The surface this nanobody covered was made mostly of loops, flanked by stretches of helix, with an exposed methionine on one side and a tryptophan on the other. It belonged to our target, the U-box domain of Arabidopsis thaliana U-box domain-containing protein 54.

Here is the target: PRLEDFKCPISMEIMRDPHVAADGFTYEAEEFRKWLRSGGRTSPKTNKPLENHNLVPNHTLRIIIKDWLEKNPNY

And here is the starting nanobody: EVQLVESGGGLVQPGRSLTLSCAASGSSFSNALTGWYRQAPGKQRELVAAINSTQTLYADSVKGRFTISRDNAKNSIYLQMNSLRPEDTALYYCARTDFGDGFYAYWGQGTQVTVSS

The two are predicted to dock like this:
């Protein structure tokens, strides 16, 4: 996986708590919650309407990111 | 190729204002999520403000003091920074996400803002 795949589309930083949104993309959970609180009804990535506002933890990606950070301590 | 060029940084006293500009070439901002990010020495880069076609998003530390805006005709975004504080001292970057090609970000070289007596 590329380093870009670890980054939140909103914050553009490595995610610590990756969650999948209704658009099928993964975000830093708190950044997506801020997006919703500011009135967001559309995907940050596609600008298409979101079918719901649920967030589901992406446990696999969280593990992959954690392992990568342990192997790259100077990052 | 997309290129982003920031300008408008400088040295200012606390309480003053600055306007940062970011001009894009190569493609338009369109629906892309575009924003301002900053990095102070020894700190992690952080989101300051973001904008797309329908909404804006601000970091809590700047809400009420900073305003992001977009001018599609000039292919530019702006950051109006009012009531500047020493804690706002940082290198400010303009960035955008390119939606059509997956997860790519384009970054400018940054413009320095220093808030000091």

Every structure and outcome you'll meet was predicted computationally, and none was tested by experiment. Numbering is sequential along each chain, with no antibody scheme.

At the start, the binder's L33 lay against target I10, W35 and P44, while its framework residues Y37 and W107 covered target M12. Each trial made one or two swaps in the best binder so far, which I'll call the parent sequence.

## Trial 1: L33F and F99Q

L33, in CDR1, touched target I10, W35 and P44, and F99, in CDR3, touched target P44 and K45. Swapping both gave a far poorer predicted binder, with no reliable placement on the target. Phenylalanine may have fitted badly in leucine's space, though we couldn't separate the swaps.

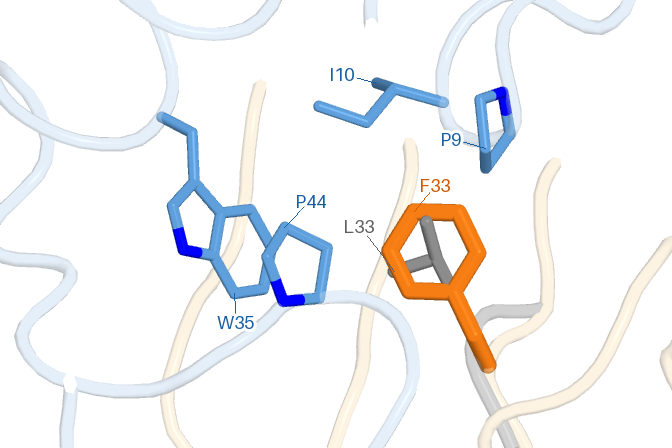
L33F overlaid on the parent's pose, with the old side chain gray, the new one orange, and target I10, W35 and P44 blue. These views use one predicted model apiece and draw its polar contacts as dashes; the discussion ignores those that don't recur across predictions.

## Trial 2: T56N and L57F

Over in CDR2, T56 grazed target S38, and L57 rested on target K34 and W35. This variant was a poorer predicted binder. Its position was uncertain, so crowding by the new ring was only a guess.

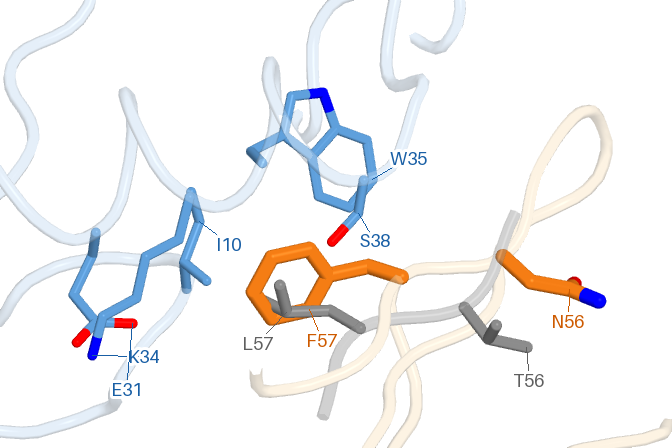
T56N and L57F near target K34, W35 and S38.

## Trial 3: G102T

G102, in CDR3, only brushed target K45. With threonine there, predicted binding was about the same. The new residue skimmed target R2, apparently trading one marginal contact for another.

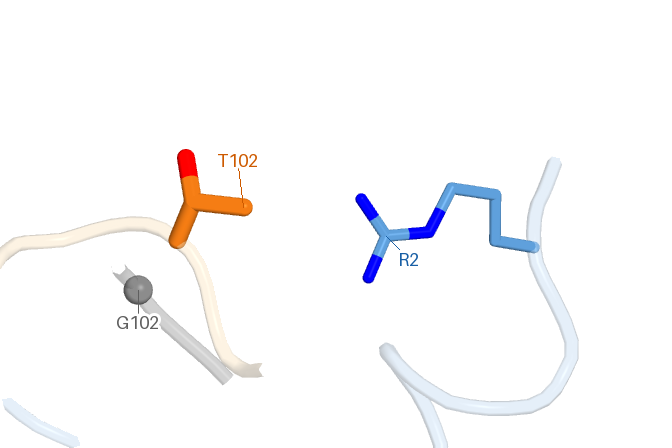
G102T near target R2.

## Trial 4: F99P

Next, proline replaced the ring that lay against target P44 and K45. The result was a better predicted binder, and it became the parent sequence. P99 itself hardly reached target K45, but the backbones of binder D98 and G102 gained hydrogen bonds to that lysine. Proline restricts the backbone, and probably held the loop in a suitable shape.

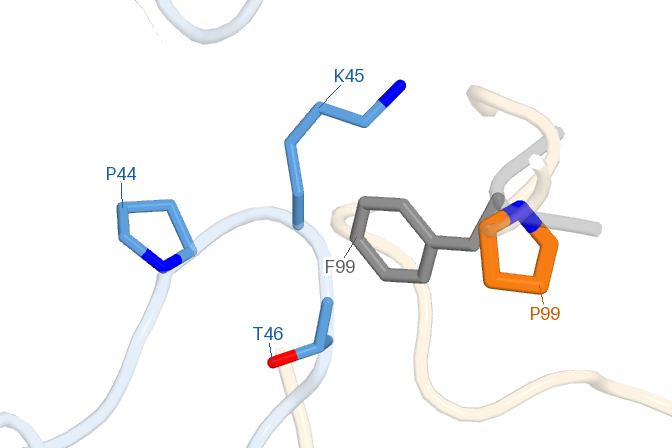
F99P near target P44, K45 and T46.

## Trial 5: S53N and T97M

S53, in CDR2, hydrogen-bonded to target N47, and T97, in CDR3, touched target M12. The pair made neither a better nor a poorer predicted binder. N53 kept contact without the hydrogen bond, M97 additionally reached target P9, and neighboring CDR2 contacts shifted. Gains and losses may have cancelled.

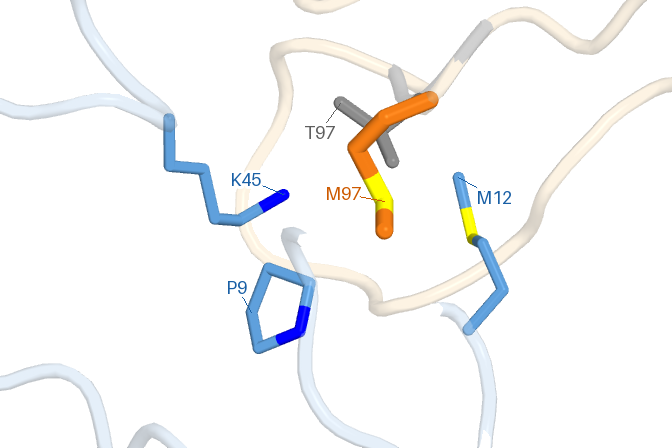
T97M near target P9, M12 and K45.

## Trial 6: Q55I and F103H

In this parent, CDR2's Q55 leaned on target W35, and CDR3's F103 on target E4 and D5. Out came a poorer predicted binder. H103 kept those partners and I55 added target G39 and G40, but binder L57 lost target W35. Perhaps branched isoleucine disturbed the packing there.

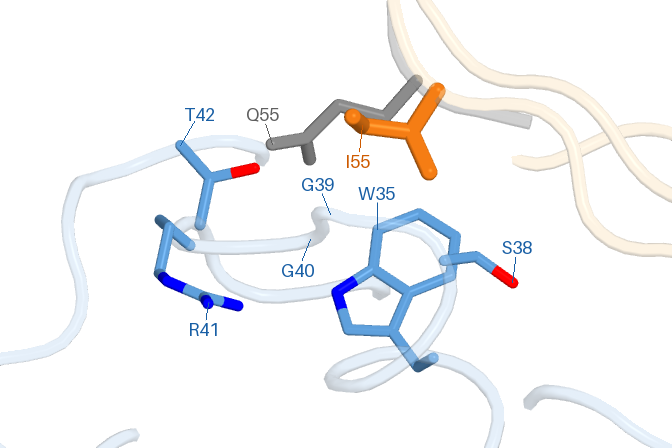
Q55I near target W35, G39 and G40.

## Trial 7: N52V and R96Y

N52, in CDR2, touched target W35 and hydrogen-bonded to target N47, while CDR3's R96 scarcely met target M12. Predicted binding held level. Valine touched both partners without hydrogen bonding, and tyrosine stayed peripheral. Contacts came and went elsewhere, possibly compensating for the missing bond.

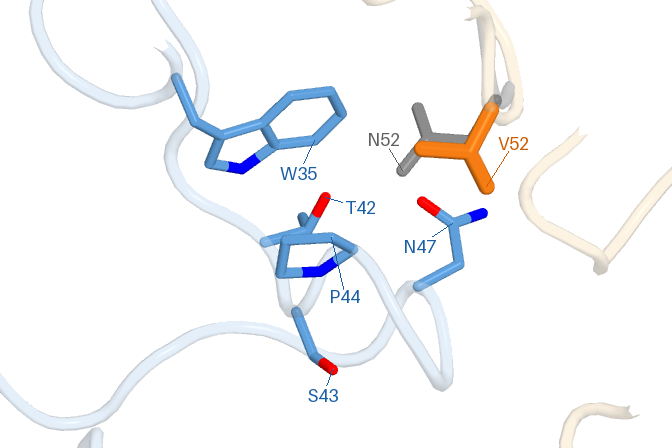
N52V near target W35 and N47.

## Trial 8: L33S and F103V

Here both side chains shrank: L33, against target I10, W35 and P44, and F103, against target E4 and D5. We got a far poorer predicted binder, with no dependable docking. Small, polar serine probably couldn't fill leucine's hydrophobic site, although valine may have contributed.

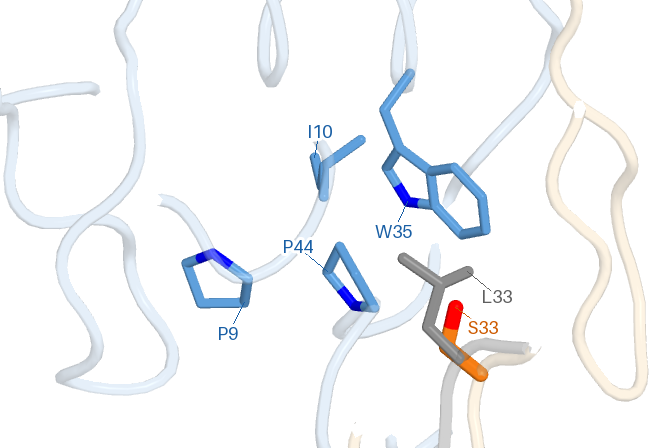
L33S overlaid on the parent's pose, near target I10, W35 and P44.

## Trial 9: N52D and A105F

N52 contacted target W35 and N47, and CDR3's A105 sat against target M12. These swaps produced a much poorer predicted binder that found no settled position. Burying a charge beside tryptophan could have been costly, as could forcing a ring into alanine's space.

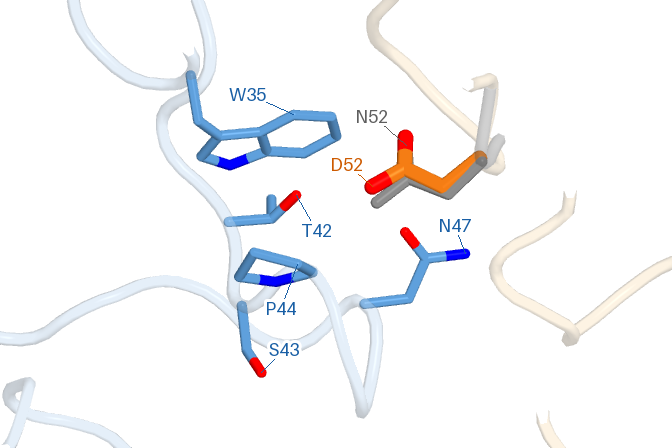
N52D overlaid on the parent's pose, near target W35 and N47.

## Trial 10: Q55N and T97I

Q55 rested on target W35, and T97 on target M12. Together the swaps made a better predicted binder, and both were carried forward. N55 touched target W35 and G40, and hydrogen-bonded to target S38 and the W35 backbone. The backbone of binder T56 also bonded to that serine. The shorter amide likely let CDR2 settle closer, while I97 offered target M12 a more hydrophobic neighbor.

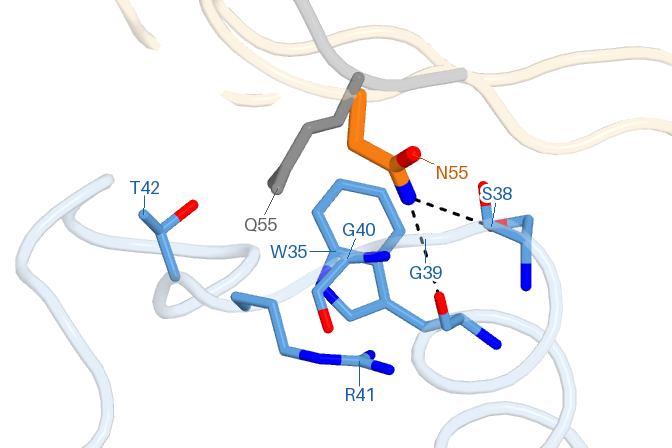
Q55N near target W35, S38 and G40.

## Trial 11: L33W

This time the leucine facing target I10, W35 and P44 was swapped alone. Tryptophan made a far poorer predicted binder, and no trustworthy complex emerged. Taken with phenylalanine and serine, that suggested a site suited to a medium-sized aliphatic side chain.

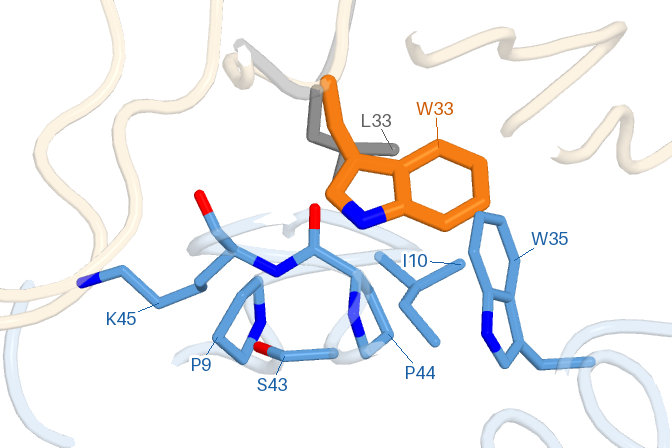
L33W overlaid on the parent's pose, near target I10, W35 and P44.

## Trial 12: N52Q and D98E

N52 now touched target W35 and bonded to target N47 and the S43 backbone, while D98 grazed target K45. Lengthening both left predicted binding essentially unchanged. Q52 added hydrogen bonds to target T42 and the P44 backbone, and E98 stayed marginal. However, binder S53 and T54 lost their bonds to target N47 and T42, plausibly offsetting the gain.

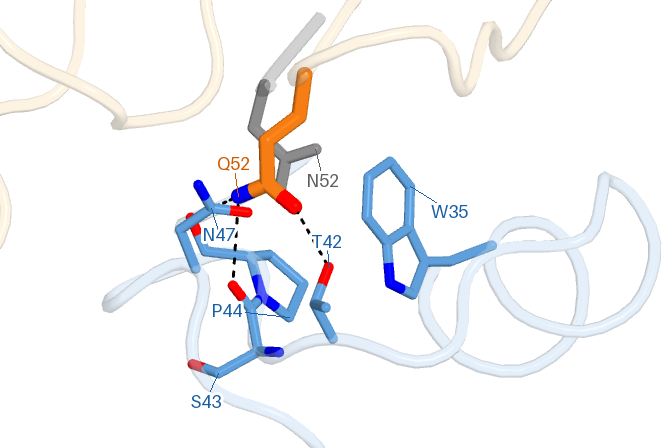
N52Q near target W35, T42, S43, P44 and N47.

## Trial 13: D101T

D101, in CDR3, made only glancing contact with target F25. The threonine version was a poorer predicted binder. T101 brushed target K45 and binder I97 gained target P9, while binder T54 and N55 lost hydrogen bonds to target T42 and W35. The local contacts didn't explain this result.

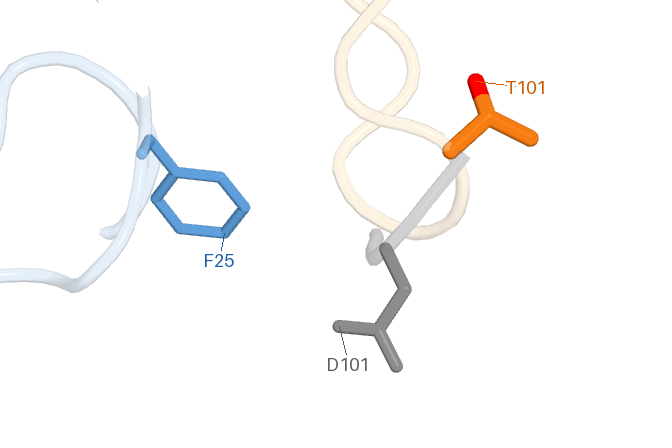
D101T near target F25.

## Trial 14: N55R and G102N

N55 bonded to target W35 and S38 and touched target G40, while G102 skimmed target K45. This was a much poorer predicted binder. R55 lay along target W35, G39 and G40, replacing asparagine's bonds with one to the target's S38 backbone. Binder Y104 gained target R2, but binder L33, N52 and T54 lost contacts. Bulky arginine may have unseated CDR2, though it wasn't tested alone.

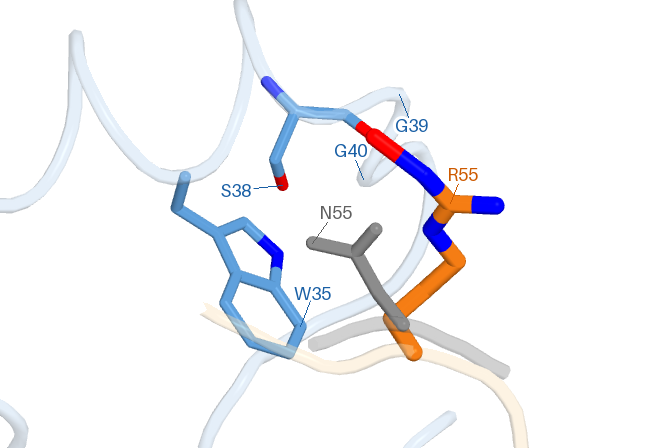
N55R near target W35, S38, G39 and G40.

## Trial 15: N55Q and G100W

Again N55 began with its bonds to target W35 and S38, and G100 bonded through its backbone to target K45. The pair yielded a poorer predicted binder. Q55 bonded to the backbones of target W35 and G40, the bonds to target S38 disappeared, and W100 found no lasting contact. Either swap could have been responsible.

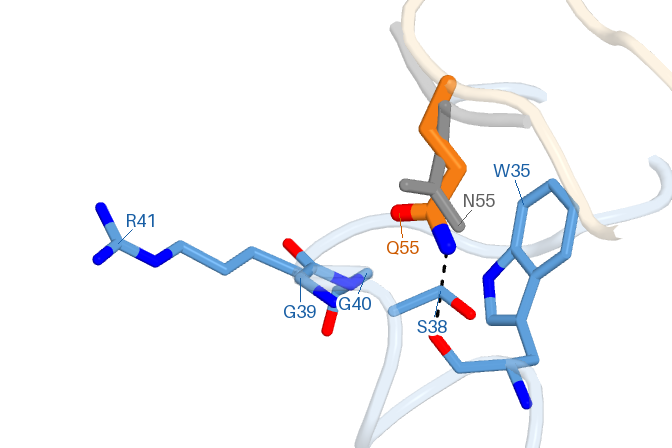
N55Q near target W35, S38 and G40.

## Trial 16: N55Q

What about changing only that asparagine beside target W35, S38 and G40? Glutamine alone gave a poorer predicted binder. It bonded to the target backbone at W35 and G40, but both it and binder T56 lacked the bonds to target S38. That isolated asparagine's advantage, which probably came from its shorter reach.

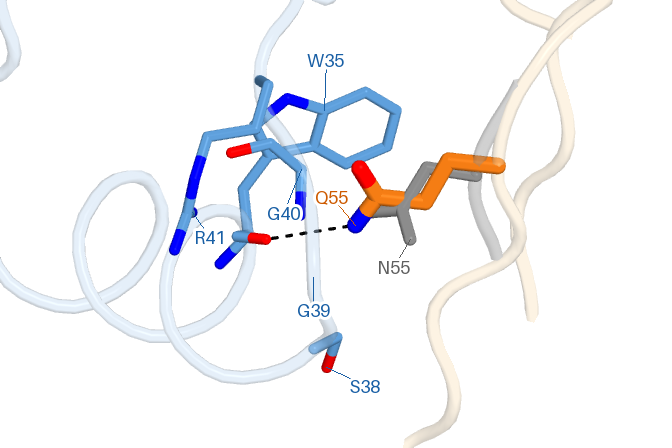
N55Q alone, near target W35, S38 and G40.

## Trial 17: S53T

S53 was hydrogen-bonded to target N47. The swap gave a comparable predicted binder. Threonine kept the bond, presumably through its own hydroxyl, and its extra methyl added nothing evident.

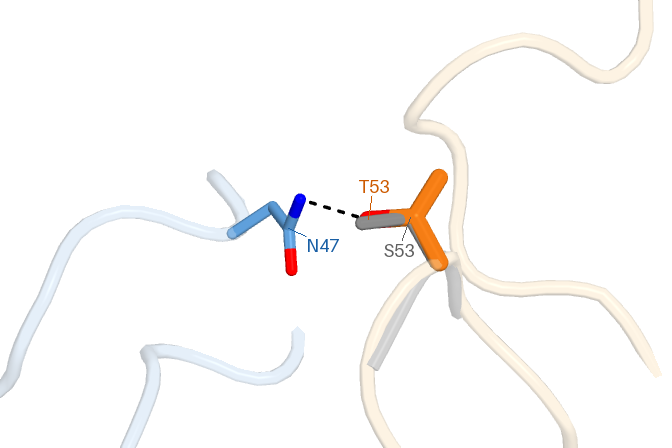
S53T near target N47.

## Trial 18: T34A and F103E

Binder T34, in CDR1, had no consistent target contact, while F103 now lay against target E4, K7, P9 and M12. A better predicted binder resulted, and both swaps were kept. A34 still made no stable contact, E103 only grazed target E4, D5, P9 and K45, and binder L47 gained target S11. Glutamate might have suited the nearby lysine, but acidic residues were close too, and the contacts didn't settle the cause.

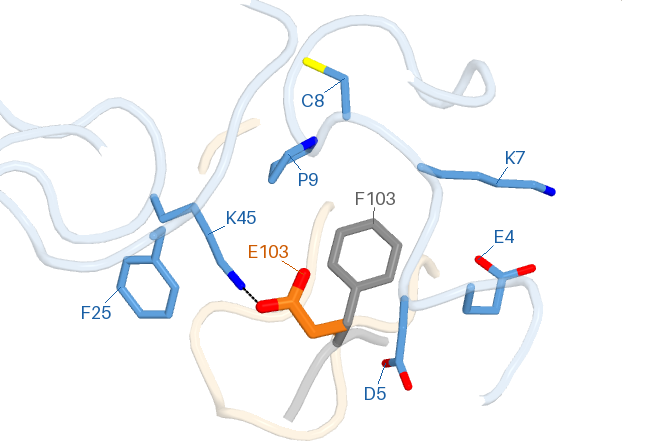
F103E near target E4, D5, K7, P9 and K45.

## What the predictions favored

That last variant was the best overall, carrying T34A, Q55N, T97I, F99P and F103E. It was a far better predicted binder than the start, with moderate confidence in its modelled interface.

Here is its sequence: EVQLVESGGGLVQPGRSLTLSCAASGSSFSNALAGWYRQAPGKQRELVAAINSTNTLYADSVKGRFTISRDNAKNSIYLQMNSLRPEDTALYYCARIDPGDGEYAYWGQGTQVTVSS

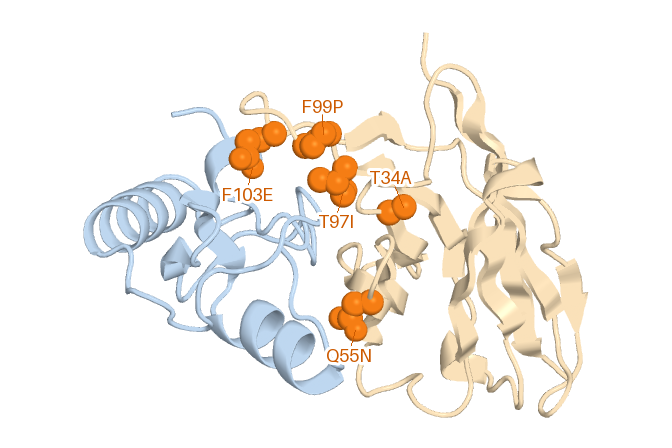
The final complex, with the target pale blue, the binder pale orange, and the changed side chains as orange spheres.

So what did this target want? The predictions favored leucine at binder position 33, against target I10, W35 and P44, and hydrophobic cover for target M12 from binder Y37, I97 and W107. In CDR2 they favored short polar side chains: asparagine at 55 for target W35 and S38, and serine or threonine at 53 for target N47. Beside these, binder L57 touched target K34 and W35, and binder D60 formed a salt bridge with that lysine. In CDR3 they favored proline at 99, with the neighboring backbone bonding to target K45.

The swaps to avoid, by these predictions, were tryptophan at binder position 33, glutamine at 55 and threonine at 101. Paired swaps also warned, less directly, against phenylalanine or serine at 33, bulky residues at 55, and the combinations T56N with L57F and N52D with A105F.